# Binder design against a bacterial HEAT repeat domain-containing protein

Target sequence: MIRYFCPSCWAEVSKTEKICPYCKESIEKWDEKSFVEKLISSLTHSERSIVYRACYILGERREKTAVELLIHLLNSTNDHFLKEEIVEALGKIGDERALPVLINELLNNPSFLVRGKAATALENFKGSKEVIEALKRAMGDCSRYVKESALKSLDKLRSR

Starting minibinder sequence: MDELVELAIENPRYVDEALDKIVDLFEERGDHEEARRIFRRLERELKDEEAQIRLSEFHREVMRNYPELLRVLFQ

The predicted pose of the binder on its target:
């Protein structure tokens, strides 16, 4: 099913809406290239909700062109909720450039929520020795959530 | 009001009821300050791992699908 988003605030809207019911900005027609370029530029927006929604949409669309900026944002933010969003997006995109940062977040992030999301994200990558070893280490995590997420990802990688 | 929050802090089973109350305060009563106060108290005081996961899911759902409520909760 095709989903439509306001290009100003990235809230989900109906196909027929001409004015965003949330931010009240005009919704104009664009081509696909302009849409993706605006999404990527929104990753540096000052409004937190717009950054979060842009991360989500970029992940759903598997936009590989966003990977380097997402990695940069992940490394520069202290917002754990934003880290969860970025990690999830990088997992959906599945571009191997994200592997080092995802493994680092899995093993070293102080938030069990981020560590668990990183474990889940790794299920979408090749089961290289590095990925398998990182997930096996996460089985020793103090968090039940992280251990369960790591086990689930190991099982998925093994069944492929 | 605070009784429901105390219950959610002590017993994760009540977290969803506390989250529903936040939405009701926003939608039904327009009491943005109380909705924010309760949300921040849950963020600060929930210790149970399942409760924290549920709160994170709520936060992300609000981020993605409910921008007006998001602005109220996070200013």
């Amino acid at each position: 099913m095709i989903r439509y988003f306001c290009p100003s605030c990235w809230a989900e809207v109906s196909k027929t809406e001409k004015i965003c019911p949330y931010c009240k900005e005009s919704i104009e027609k664009w081509d696909e290239k302009s849409f993706v370029e605006k999404l990527i530029s929104s990753l540096t927006h000052s409004e937190r909700s717009i950054v979060y929604r842009a991360c989500y949409i970029l992940g759903e669309r598997r936009e590989k062109t966003a990977v380097e900026l997402l990695i940069h944002l992940l490394n520069s933010t202290n917002d754990h909720f934003l880290k969860e969003e970025i990690v999830e997006a990088l997992g959906k995109i599945g571009d191997e450039r994200a592997l080092p940062v995802l493994i680092n977040e899995l093993l070293n992030n102080p938030s069990f929520l981020v560590r668990g999301k990183a474990a889940t994200a790794l299920e979408n990558f090749k089961g290289s020795k590095e990925v398998i070893e990182a997930l096996k280490r996460a089985m020793g995590d103090c968090s039940r959530y992280v251990k369960e997420s790591a086990l689930k990802s190991l099982d998925k990688l093994r069944s492929r | 009001m605070d009784e429901l929050v105390e219950l959610a802090i002590e017993n994760p089973r009540y977290v969803d009821e506390a989250l529903d109350k936040i939405v009701d305060l926003f939608e039904e009563r327009g009491d943005h300050e109380e909705a924010r106060r309760i949300f921040r108290r849950l963020e600060r005081e929930l210790k149970d791992e399942e409760a924290q996961i549920r709160l994170s899911e709520f936060h992300r759902e609000v981020m993605r699908n409910y921008p007006e409520l998001l602005r109220v909760l996070f200013q």

Each effect reported here rests on a model's assessment of a predicted interface, so structures and outcomes alike were computed, not measured.

## Binder helices 4 and 5

Round 1 made F74→L in binder helix 5, where the phenylalanine had only grazed target R48. Predicted affinity rose, and the edit was carried forward. The leucine nestled against target R48, S49 and Y52, probably fitting where the rigid ring could not. Elsewhere, binder F39 met target F81, binder M63 packed against target R53, and binder E50 formed a salt bridge with target R144.

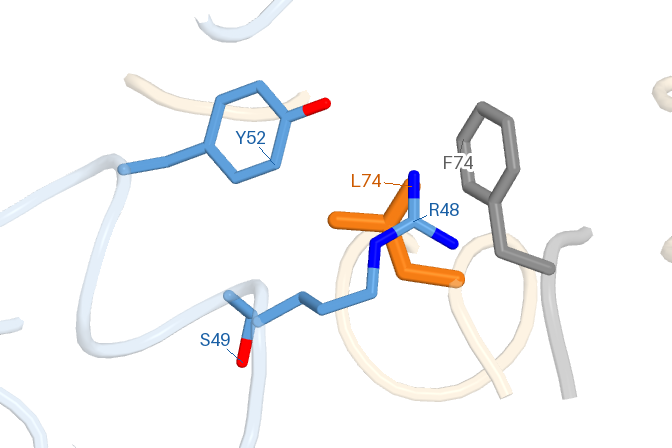
F74→L, with the old side chain in gray, the new one in orange, and target R48, S49 and Y52 in blue. Only one of the repeated predictions is pictured each time, with dashes for its possible hydrogen bonds; some don't hold up in repeat predictions, and the text doesn't count them.

Round 2 tried E49→L in helix 4. The glutamate had rested against target F112 and S143, hydrogen bonding to S143 and the backbone of R144 and Y145. The variant underperformed the best design so far by a wide margin in silico. It could not be placed reliably on the target, perhaps because a leucine side chain cannot accept those hydrogen bonds.

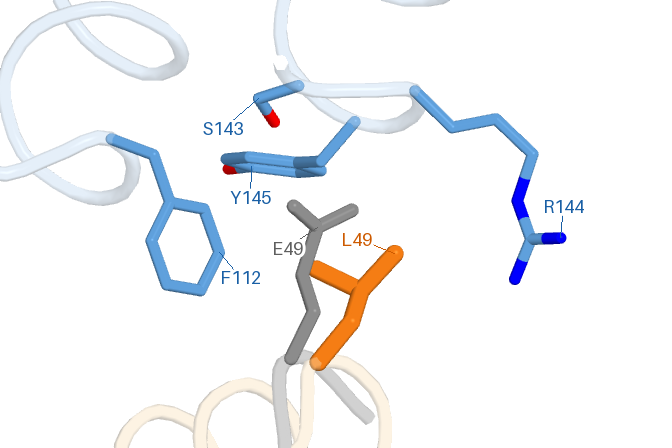
E49→L laid onto the earlier design's pose, with target F112, S143, R144 and Y145.

In round 3, E57→K reversed the charge of a helix 4 residue that had no lasting contact with the target. The predicted effect was negative. The lysine found no partner either. Binder E50 lost its salt bridge to target R144, but no direct contact explained the result.

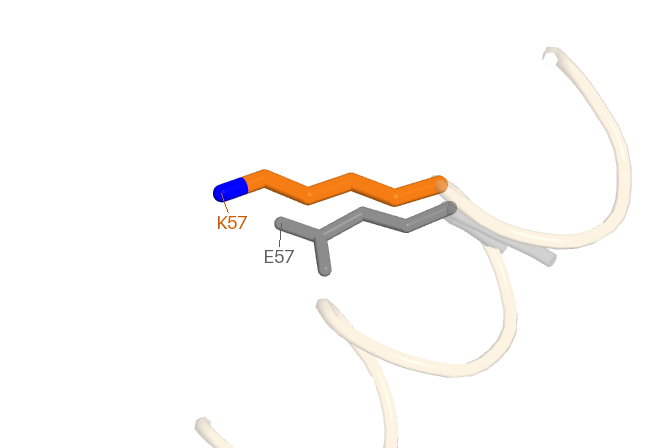
E57→K, with no target residue near enough to draw.

Round 4 made P67→T in helix 5, replacing a proline that lay against target A11 and Y22. Predicted affinity fell sharply. The threonine only brushed target S49 and R53, and the binder shifted, pulling its F39 and E43 off target F81 and its H59 off target Y52. The rigid proline may have helped set the angle of helix 5.

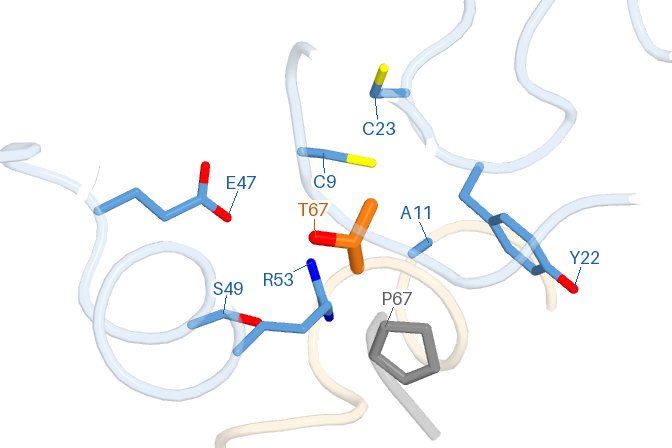
P67→T among target residues including A11, Y22, S49 and R53.

## Around target F81, S143 and A11

Round 5 moved to helix 3 with F39→L, where the phenylalanine had touched target F81. Predicted affinity was lower than for the best design so far. The leucine made no stable contact, and the pose moved, with binder M63 no longer packing against target R53 and Y56. Leucine was probably too short to replace the contact between the rings.

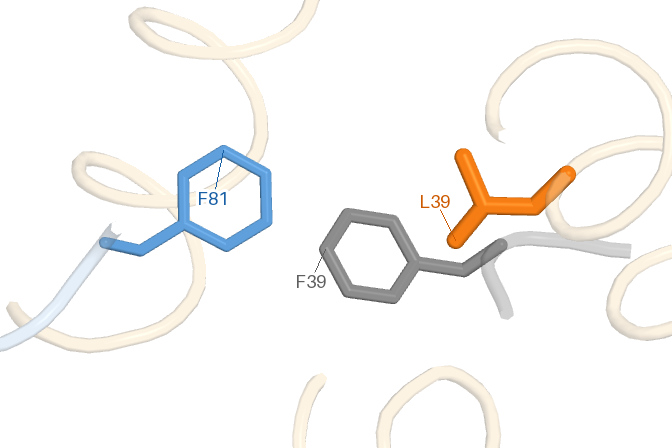
F39→L beside target F81.

Round 6 tested E49→Q, at the glutamate that bonded to target S143 and the neighboring backbone. Predicted affinity was essentially unchanged, and the edit was not kept. Glutamine retained the contact with target F112 and the hydrogen bond to S143, though not the backbone bonds. This suggested that the charge was dispensable if a polar group still reached the serine.

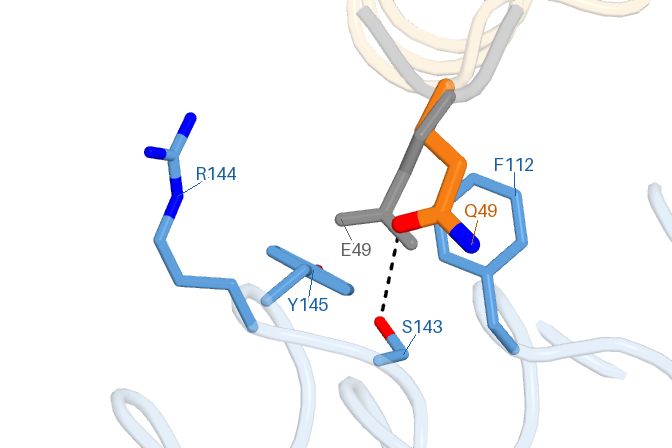
E49→Q with target F112, S143, R144 and Y145.

With P67→Q, round 7 returned to the proline beside target A11 and Y22. This variant underperformed in silico. Glutamine kept target A11 and reached R53 but lost Y22. Holding on to A11 may explain why it cost less than threonine, although neither residue constrains the backbone as proline does.

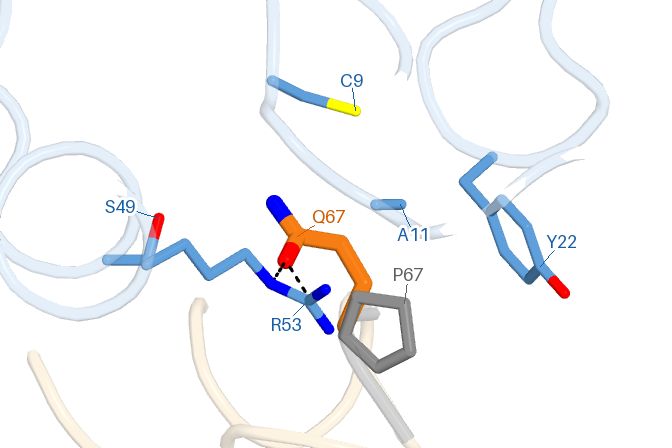
P67→Q near target C9, A11, Y22, S49 and R53.

Round 8 introduced L55→P in helix 4, where the leucine had leaned on target F81. The predicted effect was strongly negative, and no dependable pose emerged. Proline lacks the backbone hydrogen that a helix relies on, so it probably distorted the main contact helix as well as removing hydrophobic packing.

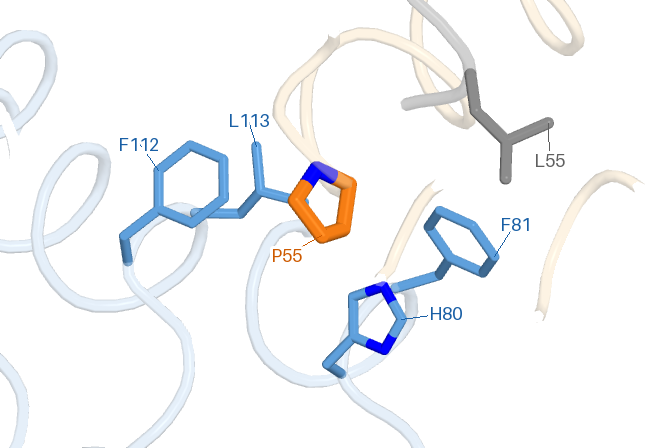
L55→P laid onto the earlier design's pose, with target H80, F81, F112 and L113.

Round 9 made E43→N in helix 3, at another residue adjoining target F81. The variant performed about as well in silico as the best design so far and was set aside. Asparagine still touched F81, so that contact apparently needed no charge. The bridge from binder E50 to target R144 disappeared without evident cost, casting doubt on its importance in round 3.

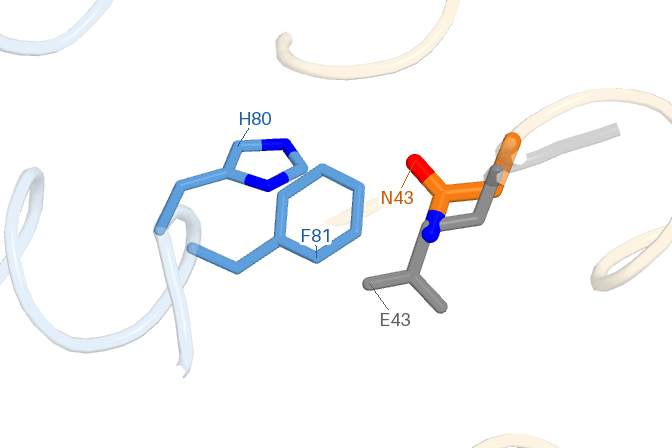
E43→N next to target H80 and F81.

In round 10, E49→H put a ring in place of the glutamate that bonded to target S143 and the nearby backbone. Predicted affinity fell. Histidine stayed against target F112 but made none of the hydrogen bonds. Set beside glutamine, this pointed to the S143 bond as the feature worth preserving.

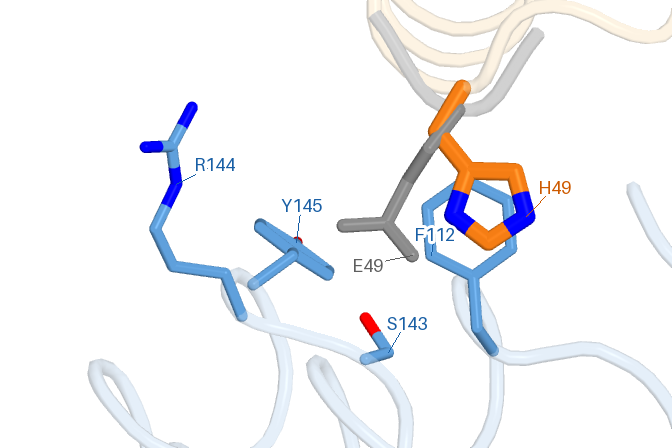
E49→H with target F112, S143, R144 and Y145.

Round 11 tried E43→W, enlarging the helix 3 side chain that sat on target F81. The predicted effect was negative, even though tryptophan reached both target H80 and F81. Its bulk may have been awkward there, but the contacts offered no clear explanation.

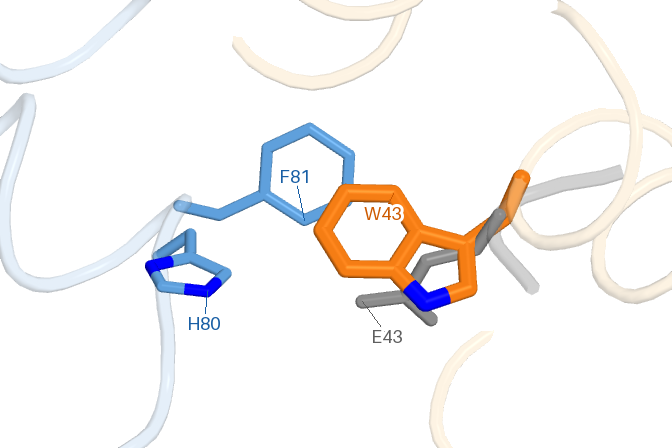
E43→W beside target H80 and F81.

## Along the target face from E47 to Y145

Round 12 made H59→N in helix 4, where the histidine had spanned target Y52 and F81. Predicted affinity came out lower. Asparagine held only F81, while binder F39 lost its packing with target F81, as did binder M63 with target R53. The histidine ring probably filled the space between the target's aromatic side chains better than a small amide could.

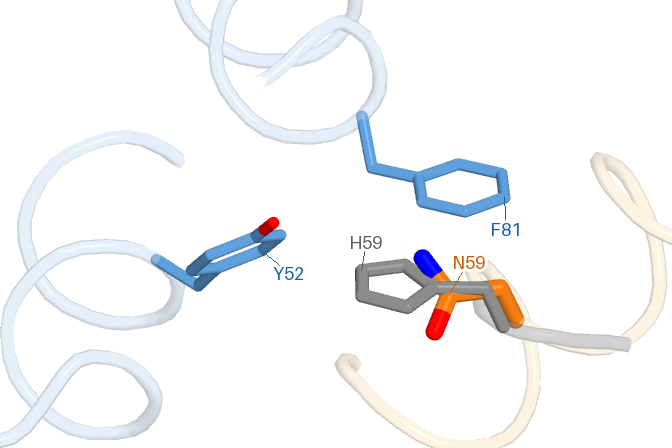
H59→N with target Y52 and F81.

Round 13 tested E49→I, again replacing the glutamate that engaged target F112, S143, R144 and Y145. The variant underperformed severely in silico. Like the leucine variant, it had no trustworthy pose, consistent with this site needing a hydrogen bonding partner.

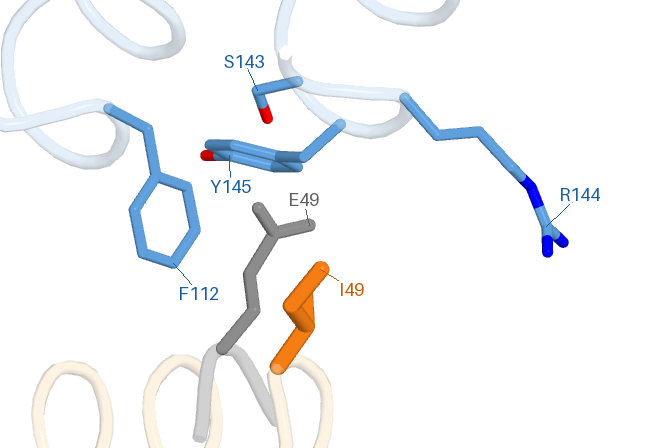
E49→I laid onto the earlier design's pose, with target F112, S143, R144 and Y145.

In round 14, R71→V removed a helix 5 arginine that lay against target E47. The predicted effect was neutral, and the arginine was retained. Valine only skimmed target S49, so the contact with E47 seemed to contribute little, though new packing of binder E43 on target H80 and binder I53 on target L113 may have compensated.

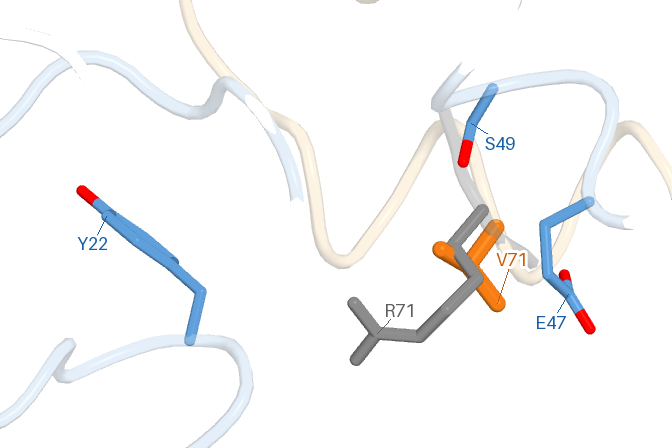
R71→V near target Y22, E47 and S49.

Round 15 made M63→V in helix 4, where the methionine had stretched across target Y52, R53 and Y56. Predicted affinity rose substantially, and this became the best design so far. Valine sat against target Y52 and E85, with a backbone hydrogen bond to target R53. Binder R64 gained a backbone hydrogen bond to R53 too, and took over the salt bridge with target E85 from binder R60. The compact side chain may have let the helix seat better, outweighing the new proximity of binder R60 to the like-charged target K92 and the loss of binder E50's salt bridge.

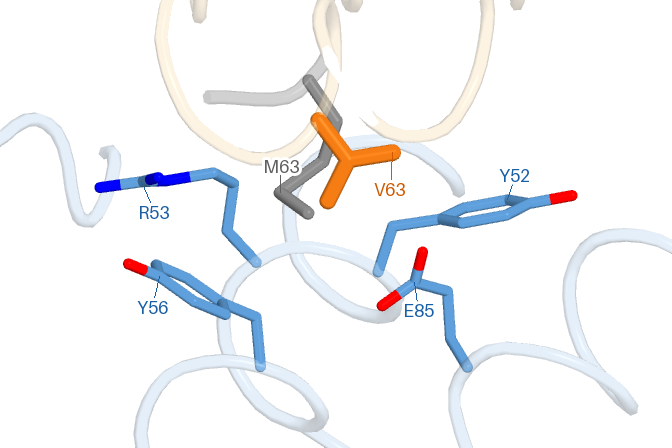
M63→V with target Y52, R53, Y56 and E85.

## Target H80, L113 and S49

Working from the V63 design, round 16 tried E43→F. The glutamate had touched target F81 and lain near the similarly negative D79. Predicted affinity held level, and the edit was not adopted. Phenylalanine packed against target H80 and F81 and removed the like-charge pairing. As with tryptophan, added aromatic contact here appeared to buy nothing.

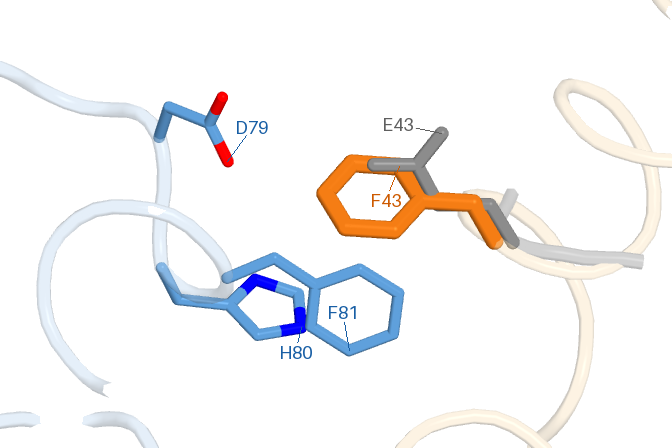
E43→F beside target D79, H80 and F81.

Round 17 made I53→L in helix 4, where the isoleucine had contacted target F112 and Y145. The variant roughly matched the best design so far in silico, so isoleucine stayed. Leucine kept target Y145 and traded F112 for L113, suggesting that this hydrophobic patch accepted either shape.

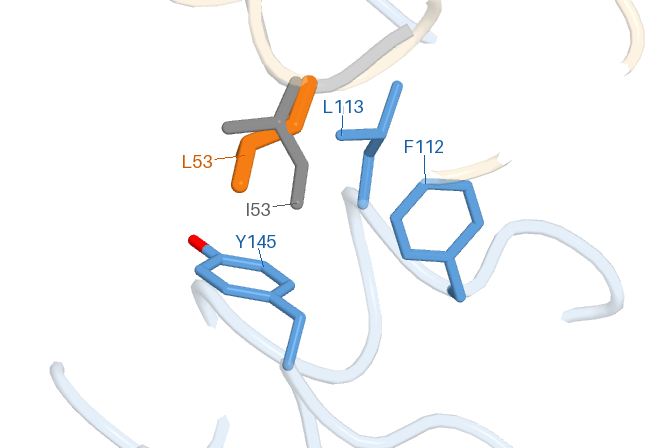
I53→L with target F112, L113 and Y145.

Round 18 introduced L70→Q in helix 5, replacing a leucine that rested on target S49 and R53. Predicted affinity was far lower. Glutamine hydrogen bonded to both residues, but binder V63 lost contact with target E85, and binder R64 lost its backbone bond to target R53. The new bonds probably failed to repay the cost of shedding water and losing nonpolar packing.

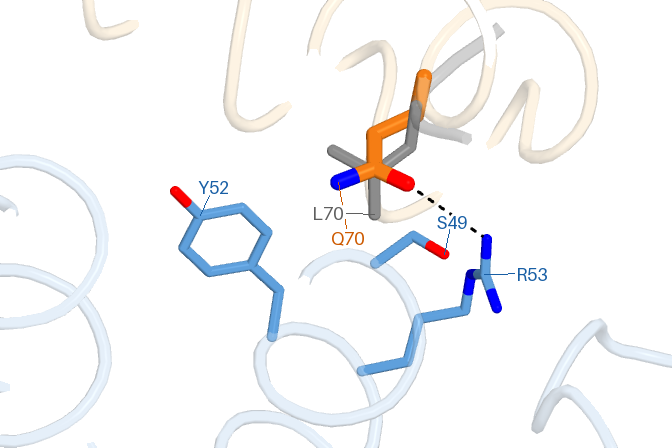
L70→Q near target S49, Y52 and R53.

## The whole interface

The best design overall was F74→L/M63→V. It far outperformed the starting design in silico, and its interface was predicted with confidence.

Final sequence: MDELVELAIENPRYVDEALDKIVDLFEERGDHEEARRIFRRLERELKDEEAQIRLSEFHREVVRNYPELLRVLLQ

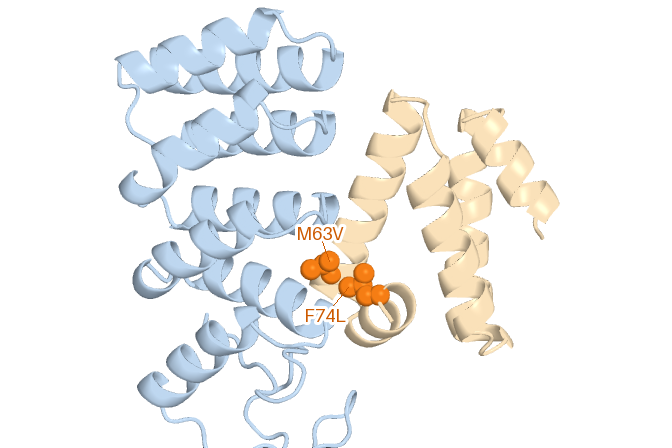
The final complex, with the target in pale blue, the binder in pale orange, and the side chains changed by F74→L/M63→V as orange spheres.

The predictions favored an unbroken binder helix 4 as the core of the interface. At binder position 49 they favored glutamate or glutamine, able to hydrogen bond to target S143. Farther along, they preferred a histidine ring at 59, between target Y52 and F81, and a compact valine at 63. Binder S56 bonded to target E84, and binder R60 and R64 faced the target's acidic E85 and E88 patch, but these positions were never edited.

On the flanks, the predictions favored an aromatic binder F39 against target F81, proline at binder position 67, and leucines at 70 and 74 to cover target R48, S49, Y52 and R53. Binder positions 43, 53 and 71 tolerated some change without gain. The binder edits to avoid, by these predictions, were aliphatic residues or histidine at 49, proline at 55, lysine at 57, tryptophan at 43, smaller side chains at 39 or 59, and polar replacements at 67 or 70.